The surface that the binder covered lay along one helix of a carrier domain-containing protein from Pseudomonadota and spread onto the neighboring helix and loops. Aliphatic side chains ran down its middle, bordered by carboxylates, serines and arginines.

The target's sequence was: MSSTAQPPIPASGDASEQSPIEKELAVLLVNALNLEVAPEDIVPTDPLYGEGLGLDSIDILEVALEVSRRYGFQLRSDDERNQQIFQSLRTLATHVAEHRVAT

The starting design, a 91-residue minibinder, was: SPNFVEKILKFIKRLAKYGVKIVKELADEIEEVEEEFDEDEKVEDVAERIEELIKKAIKEMPEEDDDDEDYEMAEEMLKELEKWFYIFFLN

Structure prediction before any mutation:
């Protein structure tokens, strides 16, 4: 029996490559939080919490404030999606792209 | 411990730069907690004191200024901070 396993649809190389908006946000994260990681080394699909970047809830609020300032995103405390939005660089970038205010 | 207090204070001071008086007063109150921190105090007790200050600030936010984007943002950020207290500091 041939076992030509297809690679996972999200090839790990493609999943770890930063888009233009993800590159902007990576710089924002590093600067706002004074992170020791280089912005280009942030893996877009890694969690911001815990094993990923190791951010805590206060760090996420700092990011939310900076994103609000830079992109016009307004955090809503009653939005059930907040935890999903801040799960990774990619999920944050997706949200910012959807709600970006060009002013 | 002192690290989370310093982080909260840093965040509140950044939020205070938006000119919301209630947030500036909150920053002063949290700074006082940090200065009075006793090495023998439990982290949970310090966190509860800070959470109560945040609740007070939220309660004092004027509802009649709903067109002021800075007040609205400050209120939403403080509400999210309070909610995350239960999720992240108590786990």
């Amino acid at each position: 029996m041939s076992s030509t396993a297809q690679p996972p649809i999200p090839a790990s190389g493609d999943a770890s490559e930063q888009s233009p908006i993800e590159k902007e946000l990576a710089v924002l994260l590093v600067n706002a939080l004074n992170l020791e990681v280089a912005p280009e080394d942030i893996v877009p699909t890694d969690p911001l919490y815990g094993e990923g970047l190791g951010l805590d809830s206060i760090d996420i609020l700092e990011v939310a404030l900076e994103v609000s300032r830079r992109y016009g995103f307004q955090l809503r405390s009653d939005d059930e999606r907040n935890q999903q939005i801040f799960q990774s660089l990619r999920t944050l970038a997706t949200h910012v792209a959807e709600h970006r205010v060009a002013t | 411990s002192p690290n989370f207090v310093e982080k909260i204070l840093k965040f509140i001071k950044r939020l205070a730069k938006y000119g919301v008086k209630i947030v500036k007063e909150l920053a002063d109150e949290i700074e006082e907690v940090e200065e009075e921190f006793d090495e023998d105090e439990k982290v949970e007790d310090v966190a509860e004191r800070i959470e109560e200050l945040i609740k007070k600030a939220i309660k004092e936010m004027p509802e009649e200024d709903d067109d002021d984007e800075d007040y609205e943002m400050a209120e939403e950020m403080l509400k999210e901070l309070e909610k995350w207290f239960y999720i992240f500091f108590l786990n």

All the structures and effects described here were predicted by computation, and none was tested by experiment.

At the start, the binder's first helix set Ile8, Phe11 and Tyr18 against the target's aliphatic strip, while its Lys7 and Arg14 formed salt bridges with the acidic border. Its fourth helix brought Met77 and Leu81 to the same strip and polar side chains to the target loop around Ser77. In each round a script made swaps in the template, the best design up to that point.

Round 1 changed Lys10 to Asn, Tyr18 to Leu and Glu76 to His, and the predicted effect on binding was detrimental. In the template, Tyr18 had rested on the target's Leu65 and Arg69, Glu76 had hydrogen-bonded to its Ser77, and Lys10 had only grazed the surface. The variant could not be placed reliably on the target, so its contacts offered no explanation.

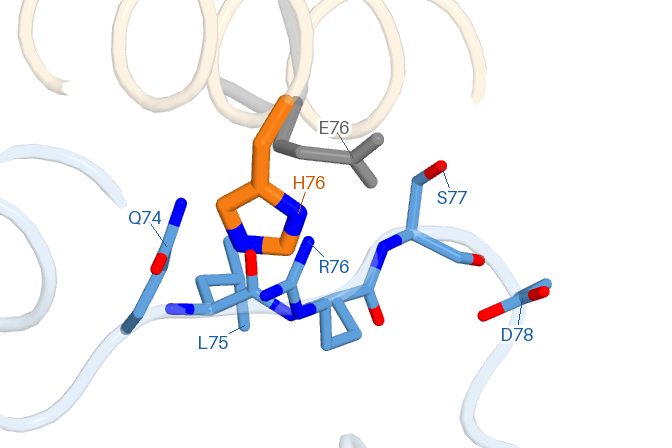
Glu76 to His, overlaid on the earlier pose near target Arg76 and Ser77, with the old side chain gray, the new one orange and target residues blue. These views use one predicted model apiece and draw its polar contacts as dashes; only those that persist from model to model count as bonds in the text.

Round 2 swapped Glu76 to Tyr, Lys79 to His and Phe88 to Ser, all in the fourth helix. In the prediction, the variant seemed to bind less strongly than the template. Glu76 and Lys79 had both met the target's Ser77, and Phe88 had brushed its Ser57. Disturbing the loop contacts may have mattered, but no dependable complex emerged to show it.

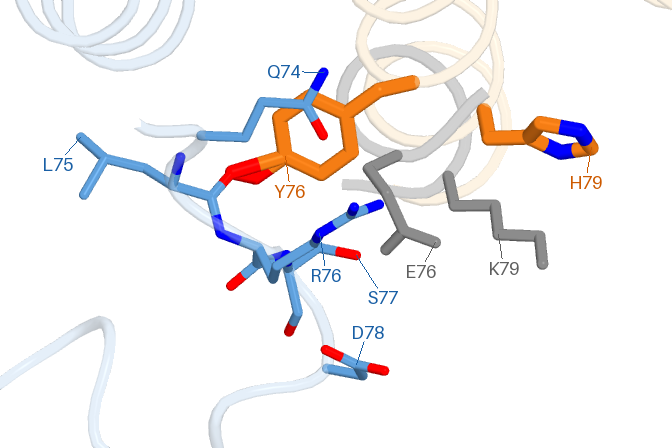
Glu76 to Tyr and Lys79 to His beside the target loop from Gln74 to Asp78.

Round 3 brought Lys10 to Arg and Trp84 to Val, and the variant was predicted to bind more avidly than the template. Where the lysine had hardly reached the target, Arg10 formed salt bridges with its Asp59 and Glu62, as suits a broad guanidinium group between carboxylates. Val84 kept the contact with target Ser57 and added Ile58. Either swap could have supplied the gain, and both were carried forward.

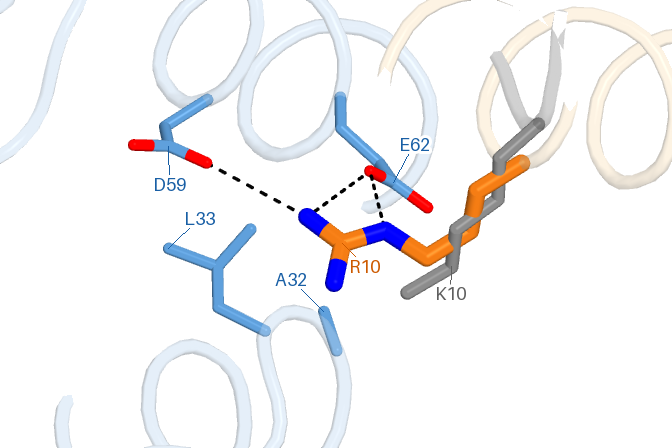
Lys10 to Arg among target Ala32, Leu33, Asp59 and Glu62.

With Lys7 to Phe and Lys83 to Glu, in round 4, affinity was expected to fall sharply. Lys7 had paired with the target's Asp56 and Asp59, which a phenyl ring cannot do, while Lys83 by then had no stable partner. The binding mode became uncertain. Both swaps made the binder more negative, plausibly a handicap against an acidic surface.

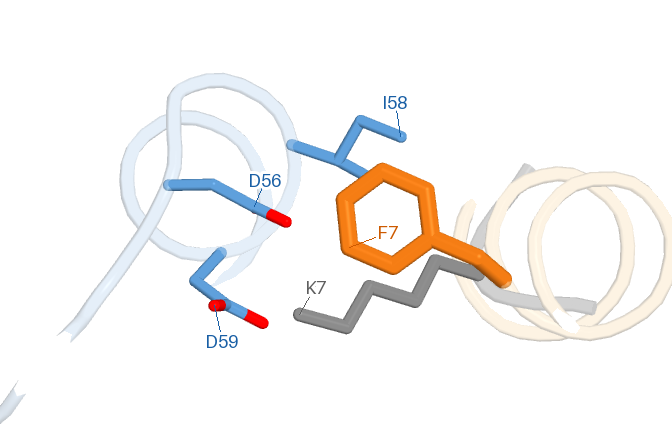
Lys7 to Phe, overlaid on the earlier pose, with target Asp56, Ile58 and Asp59.

Round 5 changed Glu76 to Arg and Lys83 to Asn, with a neutral computed effect on binding. The new arginine exchanged hydrogen bonds to the target's Ser77 for one to its Gln74, but also lay near the positive charge of the target's own Arg76. Asn83 found no lasting partner. Gains and losses may have cancelled, and the template was retained.

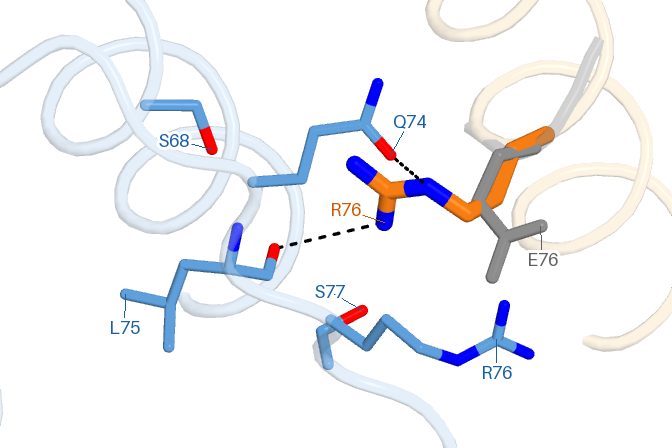
Binder Glu76 to Arg facing target Gln74, Arg76 and Ser77.

Round 6 swapped Glu72 to Asp and Met77 to Trp, and the modelled variant seemed to bind more strongly than the template. Methionine had been only skimming the target, whereas the broad indole lay against its Leu61, Ala64 and Leu65. Position 72 had no consistent contact in either form, so better hydrophobic coverage was the likelier explanation, although the swaps were not separated. Both entered the template.

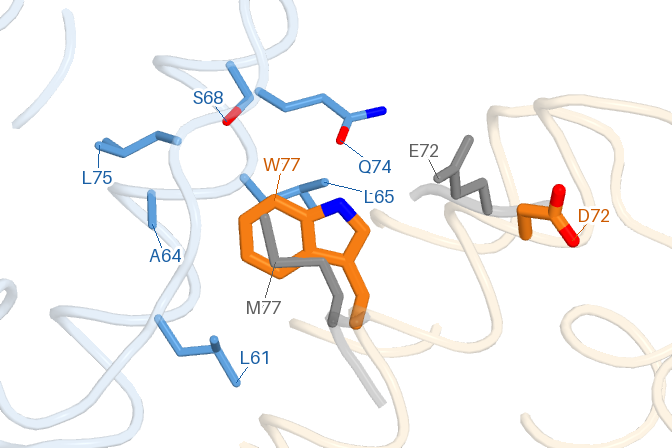
Met77 to Trp and Glu72 to Asp, with target Leu61, Ala64, Leu65 and Gln74.

The variant of round 7, Phe11 to Ile with Glu76 to Phe, was predicted to bind less avidly than the template. Phe11 had spanned the target's Ile58, Leu61, Glu62 and Leu65, and the shorter isoleucine reached only Glu62. At position 76, a salt bridge that the template now made with target Arg76 gave way to simple packing. Either loss could have contributed.

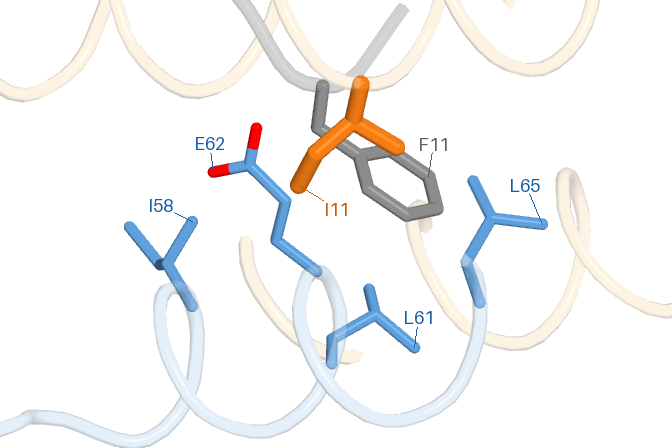
Phe11 to Ile over target Ile58, Leu61, Glu62 and Leu65.

After Arg14 to Phe and Leu81 to Arg, in round 8, affinity was expected to drop steeply. Arg14 had bridged the target's Glu62 and Glu66 and hydrogen-bonded to its Ala32 backbone, and Leu81 had rested on its Leu61. No trustworthy arrangement was found for the variant. Both swaps looked mismatched, offering a hydrocarbon ring to carboxylates and a charge to a leucine.

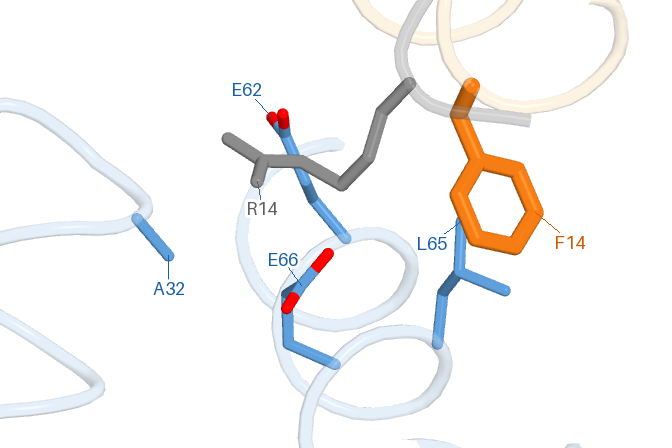
Arg14 to Phe, overlaid on the earlier pose, with target Ala32, Glu62 and Glu66.

Round 9 changed Arg14 to Lys, Asp72 to Gln and Glu80 to Gln, and the predicted effect was favorable. Lys14 preserved the arginine's salt bridges and backbone hydrogen bond, and Gln72 stayed out of the interface. Glu80 had sat close to the target's Asp78, whereas neutral Gln80 lay against both that aspartate and target Leu61. Relief of repulsion was a reasonable, though unisolated, explanation. All three swaps were kept.

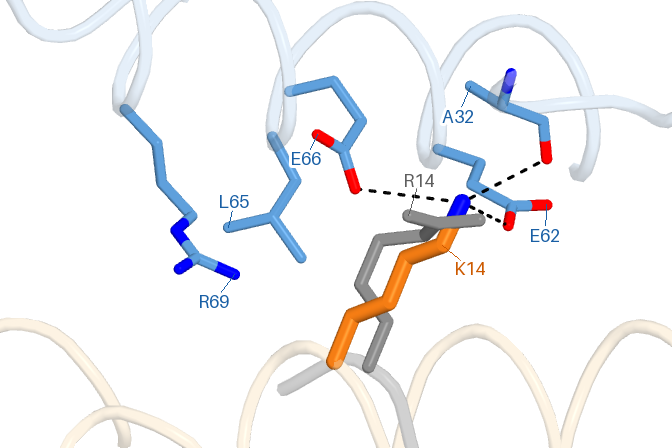
Arg14 to Lys beside target Ala32, Glu62 and Glu66.

Round 10 swapped Trp77 to Asn and Phe88 to Asp. As modelled, the variant seemed to bind less strongly than the template. The small, polar asparagine let go of the target's Leu61 and Ala64 and scarcely reached its Leu65. Asp88 gained a hydrogen bond to target Ser57, apparently too little to make up for the lost packing.

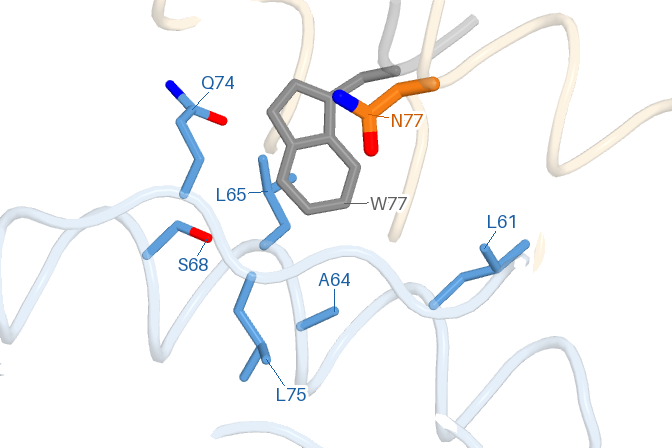
Trp77 to Asn opposite target Leu61, Ala64 and Leu65.

Round 11 combined Ile22 to Pro, Lys55 to Asp and Trp77 to Asn, and the variant was expected to bind less avidly than the template. Asn77 again made only glancing contact with the strip that the indole had covered. Positions 22 and 55, in the binder's second and third helices, did not engage the target, although proline might have disturbed the fold.

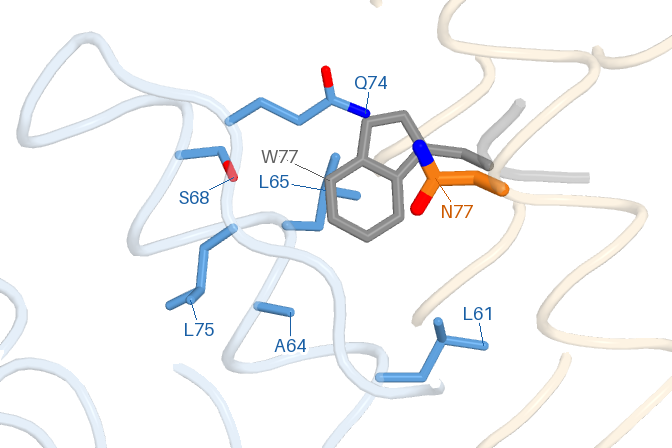
Trp77 to Asn, with target Leu61, Leu65, Ser68 and Leu75.

With Glu76 to Ser and Trp77 to Val, in round 12, predicted affinity decreased greatly. Ser76 hydrogen-bonded to the target's Gln74 and Arg76, which the glutamate had by then only brushed, but Val77 managed just a faint touch on target Leu61. Hydrophobic character alone seemed insufficient here, perhaps because valine is short and also sits poorly in helices.

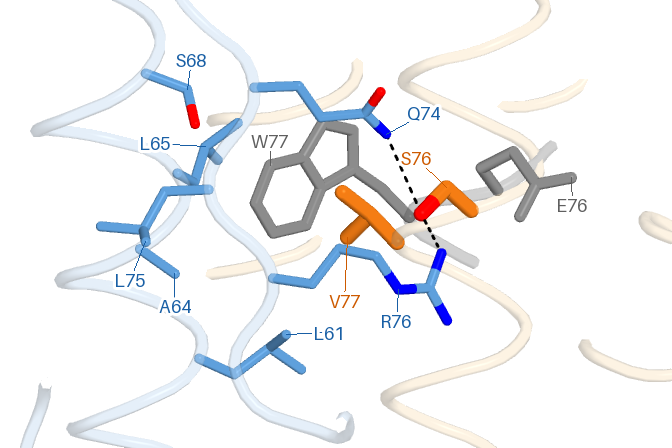
Trp77 to Val and Glu76 to Ser, with target Leu61, Leu65, Gln74 and Arg76.

Round 13 changed Glu76 to Leu and Leu81 to Arg, and the computed effect was severely detrimental. Glu76 had been marginal to the interface, while Leu81 had lain against the target's Leu61. As in round 8, a variant bearing Arg81 had no well-defined position on the target. The repetition suggested that charge was unwelcome there, though this swap was never made alone.

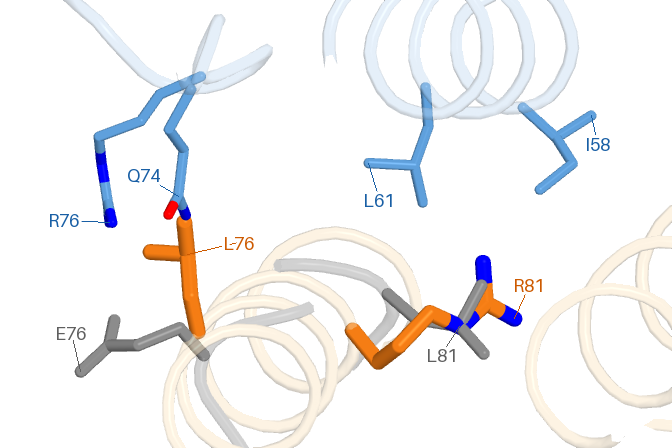
Glu76 to Leu and Leu81 to Arg, overlaid on the earlier pose, with target Leu61, Gln74 and Arg76.

Round 14 swapped Phe11 to Asn and Phe88 to Trp, and the variant seemed, by computation, to bind far less strongly than the template. Asn11 retained the target's Glu62 but lost its Ile58, Leu61 and Leu65. Position 88 had no steady partner with either ring, so the uncovering of those aliphatic residues was the probable cause.

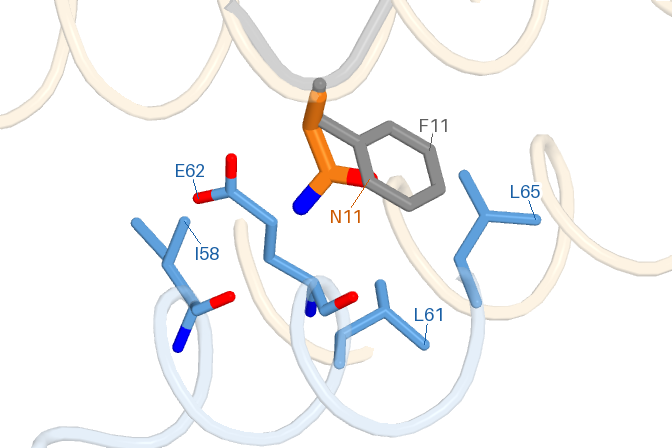
Phe11 to Asn over target Ile58, Leu61, Glu62 and Leu65.

The variant of round 15, Glu76 to Gln with Leu81 to Phe, was predicted to bind less avidly than the template. Gln76 hydrogen-bonded to the target's Arg76, and Phe81 still met its Leu61, so the local contacts did not explain the decline. The binder's Ile8 did part from target Ile58, possibly because the larger ring shifted the helices.

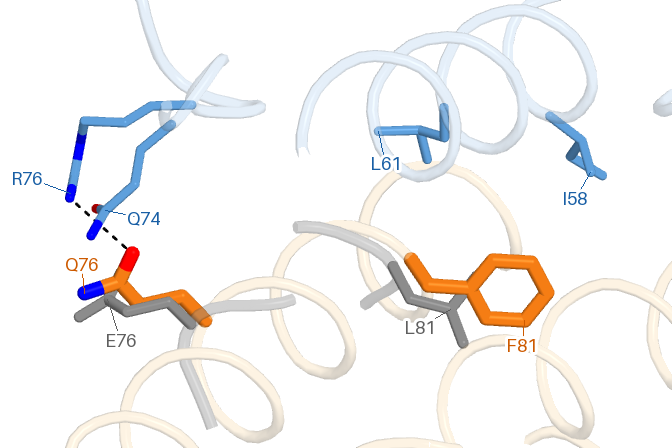
Glu76 to Gln and Leu81 to Phe, with target Ile58, Leu61 and Arg76.

After Lys7 to Arg, Phe11 to Ile and Trp77 to Tyr, in round 16, affinity was expected to decrease. Arg7 maintained the salt bridges to the target's Asp56 and Asp59. Tyr77 kept target Ala64 and Leu65 and added hydrogen bonds to the nearby backbone, but lost Leu61. Ile11 again touched only target Glu62. Thinner coverage of the strip probably outweighed the polar gains, though tyrosine's own effect remained unknown.

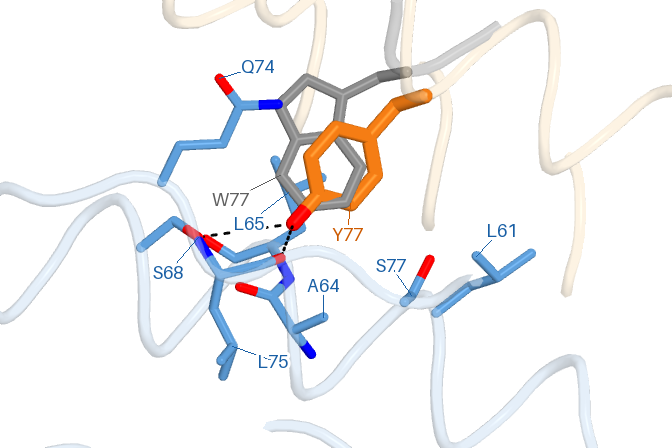
Trp77 to Tyr beside target Leu61, Ala64, Leu65 and Leu75.

Round 17 changed Arg10 to Glu and Leu15 to Phe, both in the first helix, with a strongly detrimental predicted effect. Arg10 had paired with the target's Glu62, and Leu15 had touched its Leu65. The variant yielded no convincing complex. Charge reversal beside a glutamate was an obvious suspect, but crowding by the new ring could not be excluded.

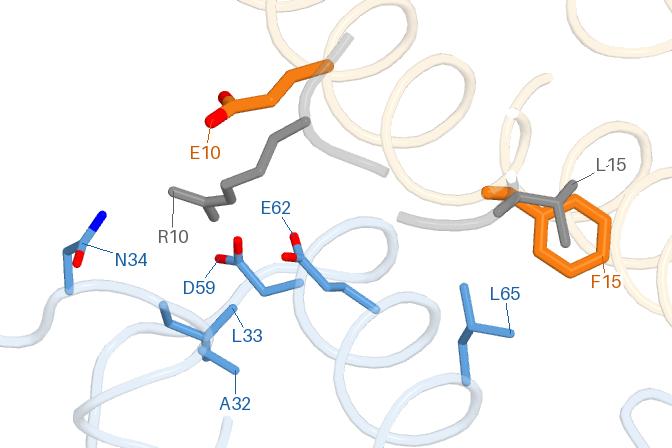
Arg10 to Glu and Leu15 to Phe, overlaid on the earlier pose, with target Leu33, Glu62 and Leu65.

Round 18 swapped Phe11 to Ile and Lys83 to Asn, and the modelled variant seemed to bind much less strongly than the template. Ile11 reached the target's Leu61 and Glu62 but missed its Ile58 and Leu65, while position 83 grazed target Asp78 as before. Loss of the ring was the likelier cause, although the contacts did not show why the penalty exceeded those of the earlier Ile11 variants.

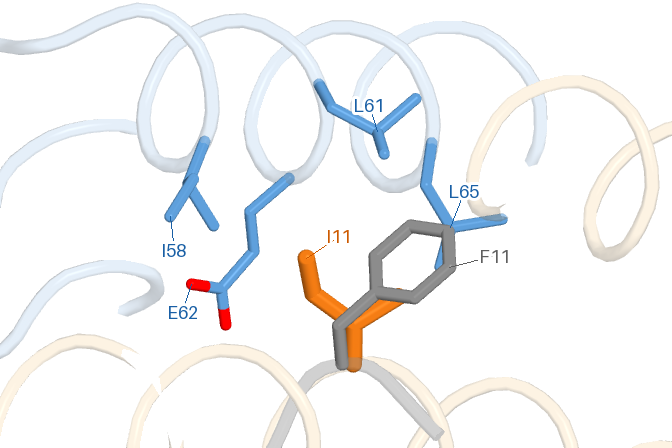
Phe11 to Ile, with target Ile58, Leu61, Glu62 and Leu65.

The variant of round 19, Trp77 to Gln with Lys83 to Asn, was predicted to bind far less avidly than the template. Gln77 gave up the target's Ala64 and Leu65 and hardly met its Leu61, and Asn83 lost a faint contact with target Asp78. Since Asn83 had been part of a neutral variant in round 5, suspicion fell mainly on the missing indole.

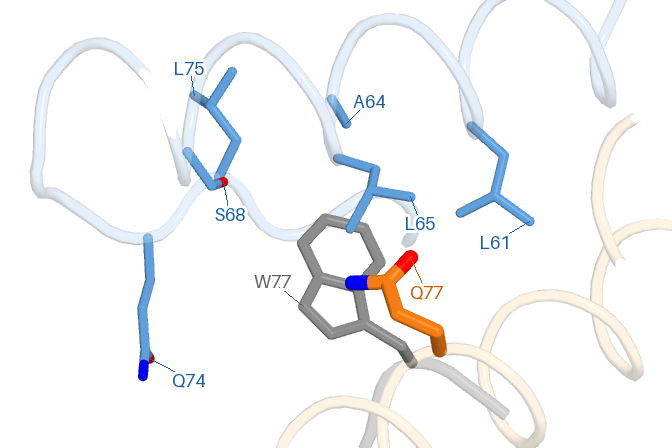
Trp77 to Gln opposite target Leu61, Ala64 and Leu65.

The best design overall was the template established in round 9: SPNFVEKILRFIKKLAKYGVKIVKELADEIEEVEEEFDEDEKVEDVAERIEELIKKAIKEMPEEDDDDEDYQMAEEWLKQLEKVFYIFFLN

It differed from the start by Lys10 to Arg, Arg14 to Lys, Glu72 to Gln, Met77 to Trp, Glu80 to Gln and Trp84 to Val. Its interface was modelled with confidence, and its predicted binding was far better than that of the starting design.

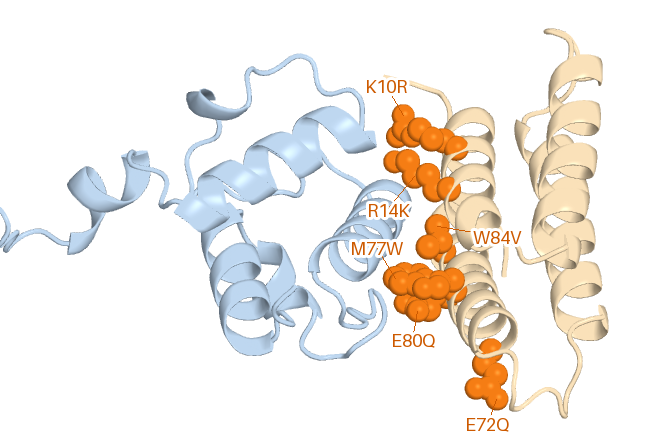
The whole final complex, with the target pale blue, the binder pale orange and the side chains that differed from the start as orange spheres.

The predictions favored a binder that covered the target's aliphatic strip of Ile58, Leu61, Ala64 and Leu65 with large aromatic rings, Phe11 from the first helix and Trp77 from the fourth, supported by the binder's aliphatic Ile8, Leu15, Leu81 and Val84. Alongside, they favored positive side chains at binder positions 7, 10 and 14 to meet the target's Asp56, Asp59, Glu62 and Glu66, and a neutral amide at position 80 near target Asp78.

Because swaps always came in groups, each preference remained an inference. The predictions went against variants with smaller side chains at binder positions 11 or 77, with arginine or phenylalanine at 81, or with the positive charge at 7, 10 or 14 removed or reversed. New hydrogen bonds at the rim, from positions 76 or 88, never rescued a design that had lost aromatic packing at the center.